# A nanobody against a bacterial DUF2249 protein

An arginine on one of the target's helices marks this site, offering a long aliphatic stem and a charged tip beside a patch of leucines, prolines and a methionine. The target is a bacterial DUF2249 domain-containing protein, and the binder is a 126-residue nanobody (VHH).

Target sequence: MTKPSDPRELDARGLPPPEPMQRALETLESLQPGEQLRMLLHREPFPLYNLLRERGYTHRTTQLAEDTYEILIWQITPE

Starting binder: QVQLVETGGGLVQPGGSLRLSCTASGFTLSPLYMRWVRQAPGKGLEWLSGIFTLIGYPTYADSVKGRFTISRDNAKNTLYLQMNSLQPDDTAVYFCAASQKFLRLHENVDRKSYYWGQGTQVTVSS

Structure prediction before any mutation:
Amino acid sequence: MTKPSDPRELDARGLPPPEPMQRALETLESLQPGEQLRMLLHREPFPLYNLLRERGYTHRTTQLAEDTYEILIWQITPE
Amino acid sequence: QVQLVETGGGLVQPGGSLRLSCTASGFTLSPLYMRWVRQAPGKGLEWLSGIFTLIGYPTYADSVKGRFTISRDNAKNTLYLQMNSLQPDDTAVYFCAASQKFLRLHENVDRKSYYWGQGTQVTVSS
């Protein structure tokens, strides 16, 4: 069982629509304060970024390979 | 205040078409899911179609697949239902519903998790 500071993992590569975004939202719903989501996708999820900002999340996207993107997501808590 | 307003209902002959519109306003967060549900006389609510707004992903009940098309205009914050090949058993009050919460993409009707419009009457008759 991971510590609260360890990222929760979601590998959604190869999943058909709408599964990658559905699973991402489901995971975010249960994300604890201070916890990060680490998501792997085969394409950059541009539509997700506006939703994240609207709901108080931020992200960092890194391209790991030609067809692999890592998106780290966490809640913005300014304190 | 959240408001959903359906328009486009009316009387149509069998085989005809109608396009319903649902304009959403007053949401503090963008809706994640929008859907169309109908209630025929003397029957319960029947889910017809939904859309996962984040990626524009539509779903349909088997009973309307191929005849009805859901779509959304994000700029106008308006949901549409194009209904073709209408028959008398399509007669019903048609409701638009929207949710800001994560919901599973199941055909189950969960009234408590959605905001609802007042409905628009569709009557298919000779």

Every structure and binding outcome here is a computer prediction, not a measurement. Residues are numbered sequentially along each chain, without an antibody scheme. Each variant makes one change to the incumbent, the best design so far, and is compared with it.

## 1. L29K

L29K in the binder, when compared with the incumbent, produces much looser predicted binding. L29, in CDR1, rests against the target's helical residues E54 and R55. With lysine there, the model cannot place the binder reliably. Lysine might pair with E54, but it also brings a positive charge toward R55 and gives up leucine's branched, nonpolar surface.

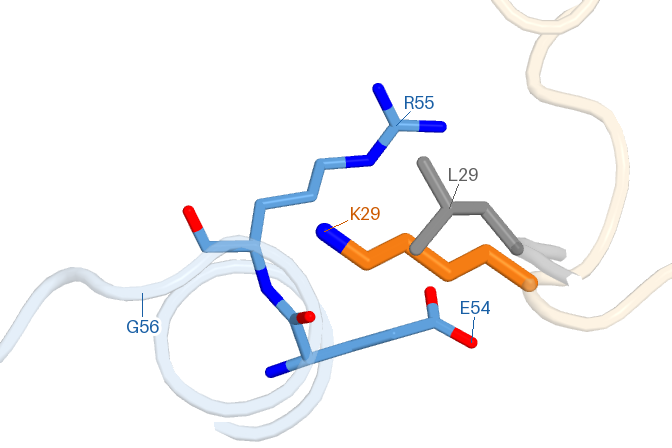
L29K is overlaid on the incumbent's pose near target E54, R55 and G56, with the old side chain gray, the new one orange and target residues blue. Here and below, any dashes link polar atoms that lie close in one sampled model; some don't hold up in repeat predictions, and the text doesn't count them.

## 2. Y114G

My read of the prediction for Y114G: probably a large loss in affinity. The binder's Y114, in CDR3, has no consistent contact with the target, yet the glycine variant lacks a dependable pose. Contacts do not explain this, though the ring may support the loop's shape.

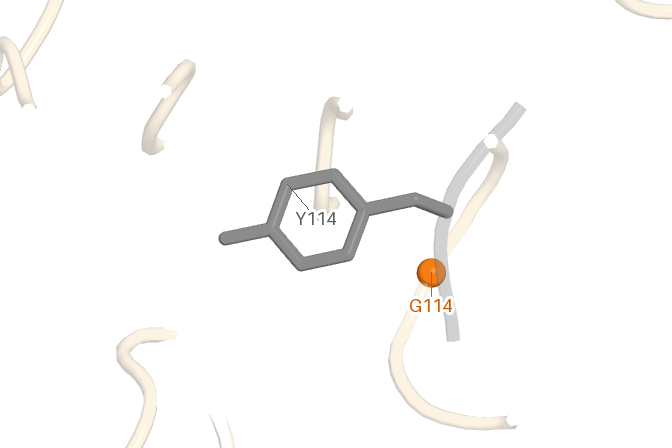
Y114G is shown with no target residue near enough to draw.

## 3. L29S

Where L29S is made, the binder's modelled affinity falls steeply. Leucine's packing against target E54 and R55 gives way to an uncertain placement. Serine adds no charge, so lost nonpolar surface is a plausible cause shared with the lysine variant.

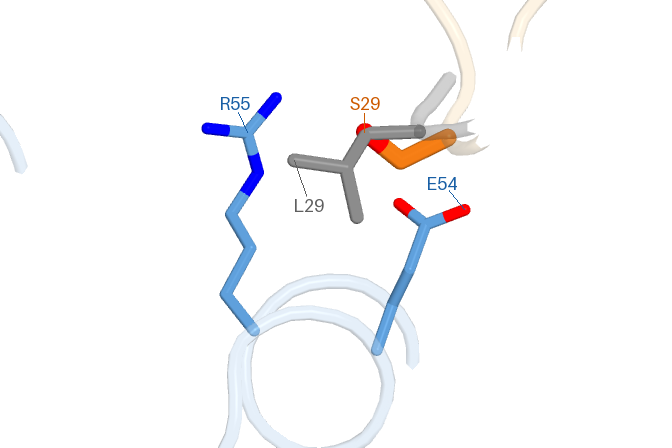
L29S is overlaid on the incumbent's pose beside target E54 and R55.

## 4. R104A

All told, the R104A variant is predicted to bind about as well as the incumbent, which stays. R104, in CDR3, forms a salt bridge with target E26, whereas alanine simply lies against that residue. The hydrogen bond from binder Y33 to target Q22 also disappears. Neither polar link seems to add much in this background, perhaps because water competes well for these groups.

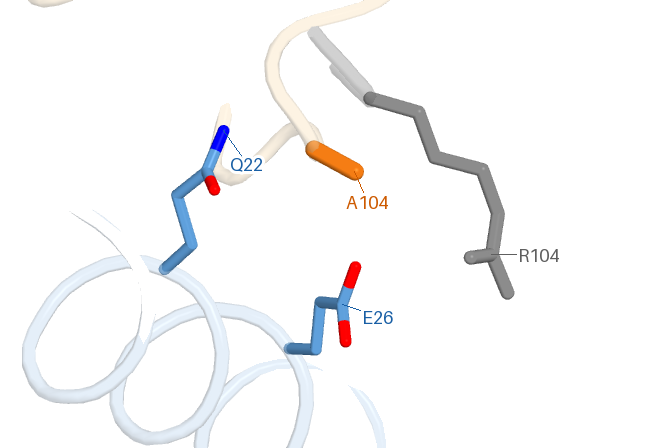
R104A is shown with target Q22 and E26.

## 5. L29R

Incorporating L29R is expected to reduce affinity sharply. No trustworthy pose replaces the one in which leucine meets target E54 and R55. Arginine has a long stem, but its charged end apparently makes it a poor substitute for a compact hydrophobic group.

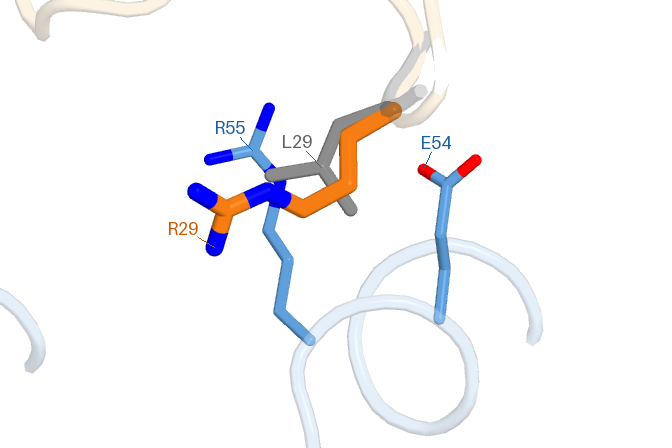
L29R is superimposed on the incumbent's pose at target E54 and R55.

## 6. S30R

Modelled the S30R variant; verdict strongly detrimental. S30, in CDR1, has backbone hydrogen bonds with target E54 and R55 and a further hydrogen bond to E54. Arginine could in principle pair with that glutamate, but the binder's position becomes uncertain. The close polar fit probably needs a small side chain.

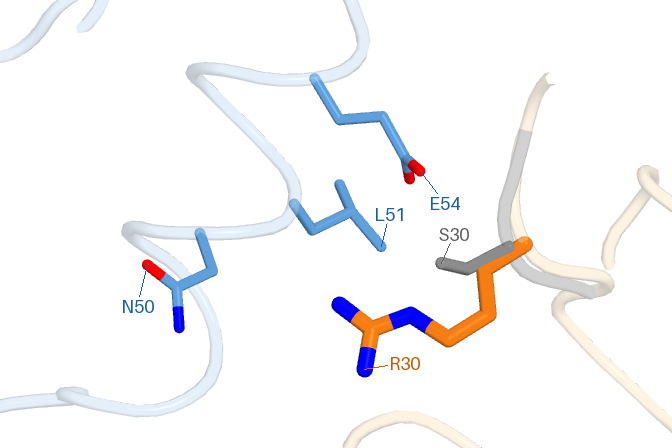
S30R is overlaid on the incumbent's pose near target N50, L51 and E54.

## 7. I55K

I55K, set against the incumbent, produces far weaker computed binding. The binder's I55, in CDR2, leans on the target's loop residue P18, and the lysine variant has no reliable placement. A proline ring offers nonpolar surface and nothing to balance a charge, which may explain the loss.

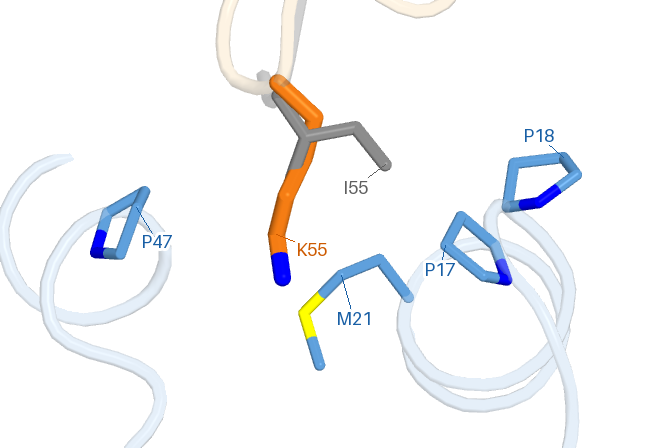
I55K is laid over the incumbent's pose among target P17, P18, M21 and P47.

## 8. L54F

My read of the model on L54F: probably a loss in affinity. The binder's L54, in CDR2, nestles among target M21, P47, L48 and L51. Phenylalanine trades L48 for L25, while binder Y33 loses its hydrogen bond to target Q22 and binder F52 loses touch with M21. The larger ring seems to fit only at its neighbors' expense.

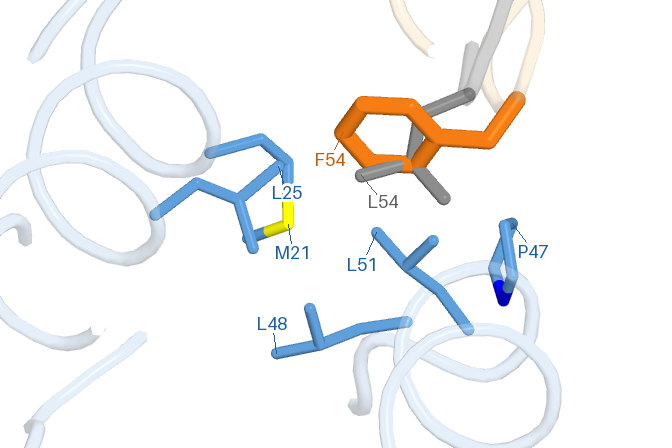
L54F is shown among target M21, L25, P47, L48 and L51.

## 9. L54V

Where L54V is made, predicted affinity drops a long way. Leucine's contacts in the same hydrophobic patch give way to an unresolved pose. Valine may be too short where phenylalanine is too bulky, suggesting that size matters as well as nonpolar character.

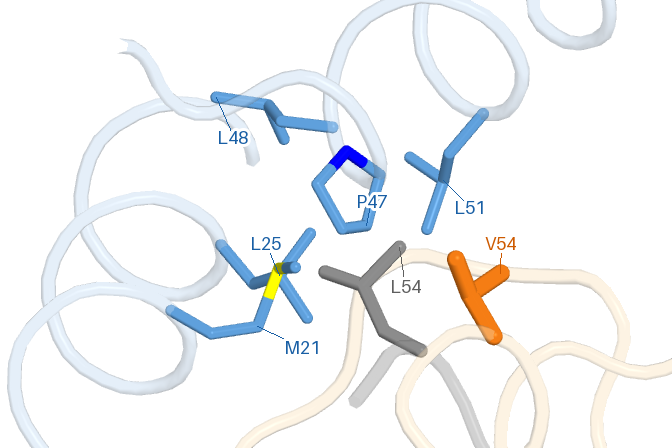
L54V is shown facing target M21, L25, P47, L48 and L51.

## 10. L32M

All told, the L32M variant binds much more weakly in the model. L32, in CDR1, sits against target L51 and R55, and methionine yields no convincing arrangement. Both side chains are hydrophobic, so the difference may lie in leucine's branched shape and lower flexibility.

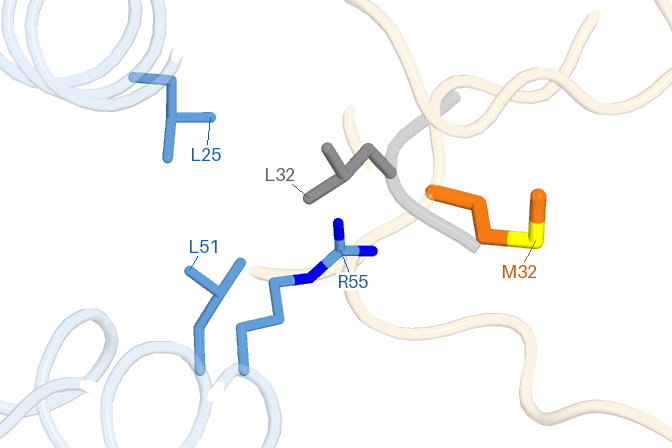
L32M is overlaid on the incumbent's pose near target L25, L51 and R55.

## 11. L29W

Incorporating L29W is predicted to cut affinity heavily. Where leucine lies along target E54 and R55, tryptophan leaves the docking in doubt. Charged, small and bulky aromatic replacements all fare badly here, pointing to a need for both leucine's chemistry and its dimensions.

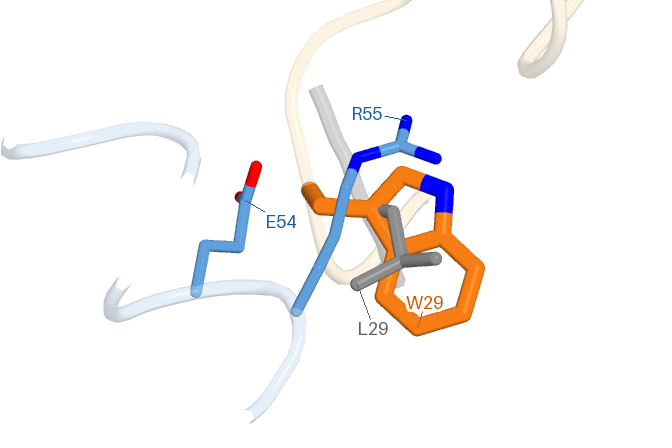
L29W is superimposed on the incumbent's pose beside target E54 and R55.

## 12. L32V

Modelled the L32V variant; verdict detrimental. Leucine reaches target L51 and R55, while the valine variant cannot be placed with confidence. The penalty is milder than with methionine, but both results suggest that this position reads side-chain shape. The starting design remains the incumbent.

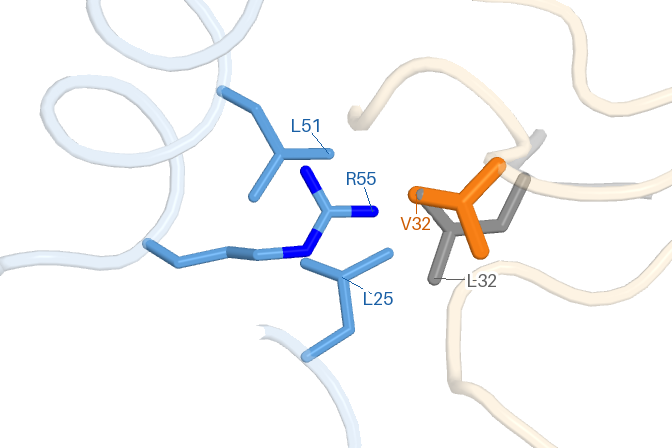
L32V is shown with target L25, L51 and R55.

## 13. Q100T

Q100T, when compared with the incumbent, produces much tighter predicted binding. This CDR3 position makes a backbone hydrogen bond with target R55 both before and after, so its contacts do not explain the gain. The shorter, β-branched threonine may steady the loop. Q100T is carried forward in the new incumbent.

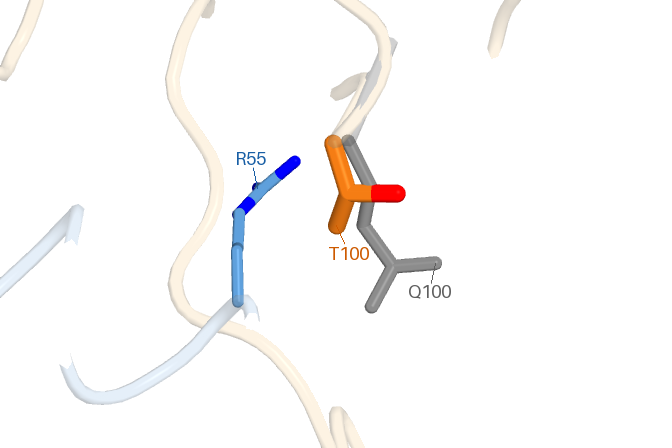
Q100T is shown beside target R55.

## 14. F52H

My read of the prediction for F52H: probably a major loss in affinity. In the incumbent, F52 of CDR2 covers target P18, M21 and L25. With histidine, no pose is well supported. Its smaller, more polar ring is likely a poor match for this nonpolar surface.

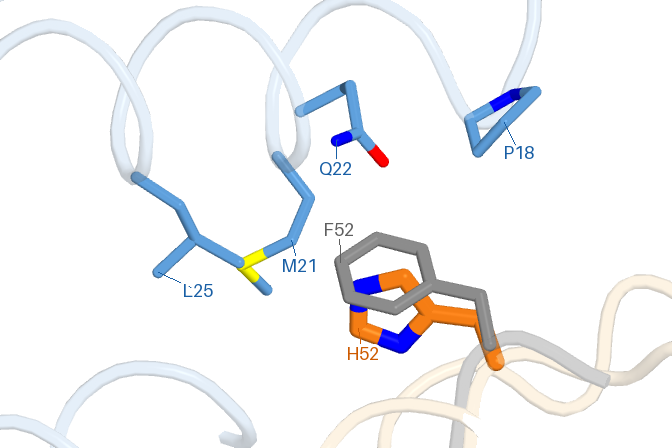
F52H is shown with target P18, M21, Q22 and L25.

## 15. Y114G

Where Y114G is made again, now alongside T100, computed affinity plunges. The tyrosine still has no lasting target contact, and glycine again leaves the placement uncertain. The same result in both backgrounds fits a structural role within the binder.

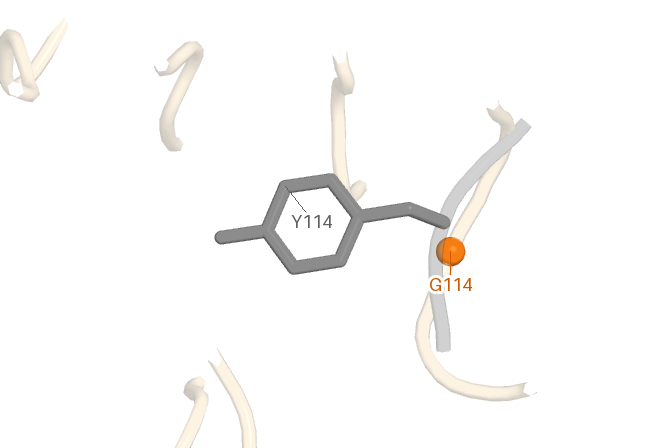
Y114G is shown without target residues, as none lies close enough.

## 16. F52Y

All told, the F52Y variant is predicted to bind far more weakly. Tyrosine keeps target P18 and both touches and hydrogen-bonds to Q22, but gives up M21 and L25.

Elsewhere, binder I55 reaches target M21, binder Y57 hydrogen-bonds to the backbone of target P17, and binder F102 meets the target's own Y57, while binder L105 leaves P18. The added contacts do not compensate. As with histidine, a polar group on this ring seems to cost valuable hydrophobic packing.

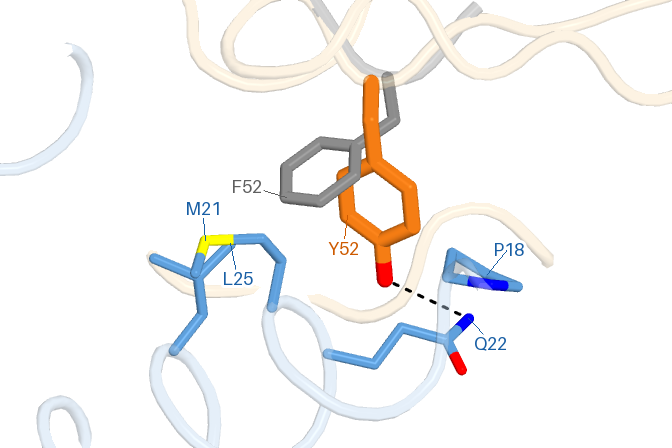
F52Y is shown against target P18, M21, Q22 and L25.

## 17. S30R

Incorporating S30R into the T100 incumbent is expected to reduce affinity greatly. Serine's hydrogen bonds with target E54 and R55 again give way to an unreliable pose. The improved background evidently does not make arginine tolerable here.

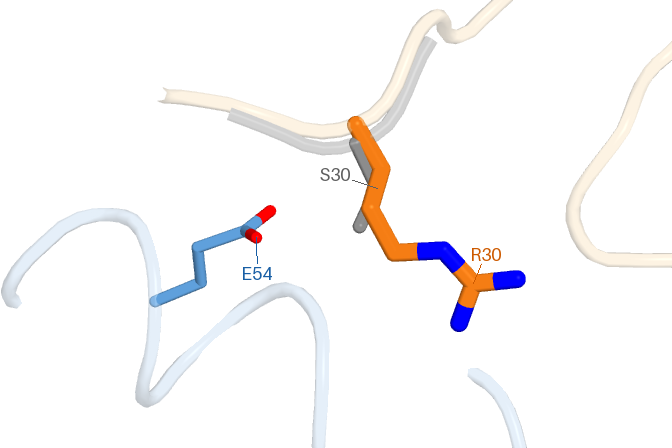
S30R is overlaid on the incumbent's pose next to target E54.

## 18. L105P

Modelled the L105P variant; verdict strongly beneficial. L105, in CDR3, touches target P18 and has a backbone hydrogen bond with Q22, whereas proline has no persistent target contact. Nearby, binder F102 gains packing with target Y57 and binder L103 with target E26 and E29, although binder L32 loses target R55.

Proline restricts the backbone and may hold CDR3 in a shape that presents its neighbors better. L105P joins Q100T in the incumbent.

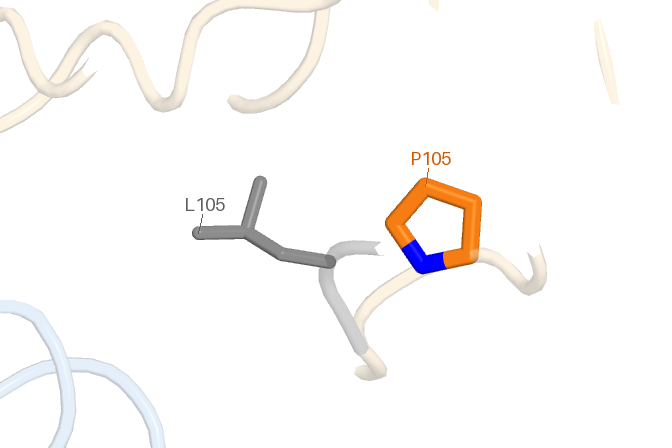
L105P is shown with the previous binder laid onto the new pose and no target residue close enough to draw.

## 19. S30K

S30K, set against the incumbent, produces much looser modelled binding. Lysine retains the backbone hydrogen bond with target R55 but loses serine's bonds to E54. Binder Y33 gains packing with target Q22, yet binder L32 leaves target L25, L103 leaves target E26, and R104 loses its hydrogen bond to target Q22. As with arginine, a long positive side chain appears unable to replace serine's close fit.

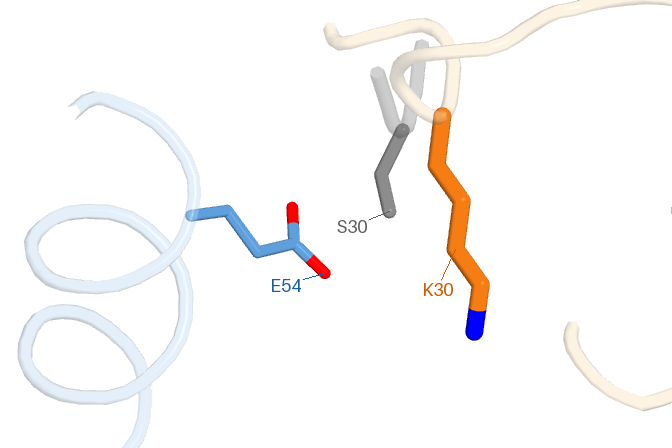
S30K is shown beside target E54.

## The best design

The best design carries Q100T and L105P. It is predicted to bind far better than the start, and its interface is modelled with confidence.

Final binder: QVQLVETGGGLVQPGGSLRLSCTASGFTLSPLYMRWVRQAPGKGLEWLSGIFTLIGYPTYADSVKGRFTISRDNAKNTLYLQMNSLQPDDTAVYFCAASTKFLRPHENVDRKSYYWGQGTQVTVSS

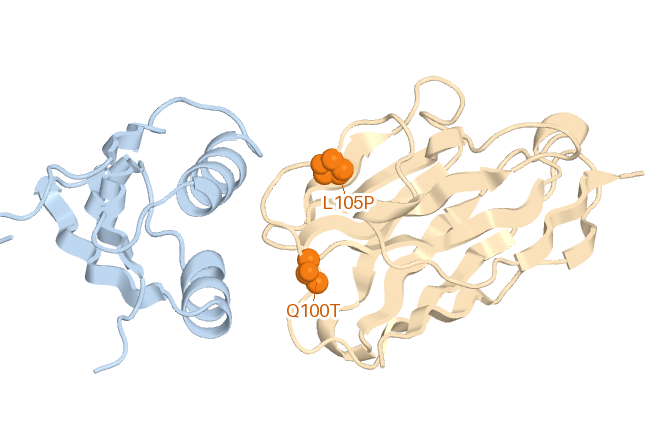
The whole complex shows the target in pale blue and the binder in pale orange, with the Q100T and L105P side chains as orange spheres.

## What this target wants

The predictions favor closely fitted nonpolar side chains over the target's hydrophobic patch. In CDR2, that means F52 across target P18, M21 and L25, L54 among M21, P47, L48 and L51, and I55 on P18. In CDR1, they favor leucine at 32 against target L25 and L51, leucine at 29 along E54 and R55, and a small hydrogen-bonding serine at 30.

In CDR3, they favor threonine at 100, proline at 105 and tyrosine at 114, probably for loop shape. That loop sets F102 against target L25, L28, E29, R55 and Y57, and L103 against E26 and E29. Binder R104 ends with salt bridges to target E19 and E26, though close to the like-charged R23. Alanine is tolerated there in the starting design but untested in the final one.

The predictions argue against positive charges at binder positions 29, 30 and 55, polar rings at 52, and glycine at 114. They also disfavor the hydrophobic substitutes tried for leucine at 29, 32 and 54, where shape appears to count as much as chemistry.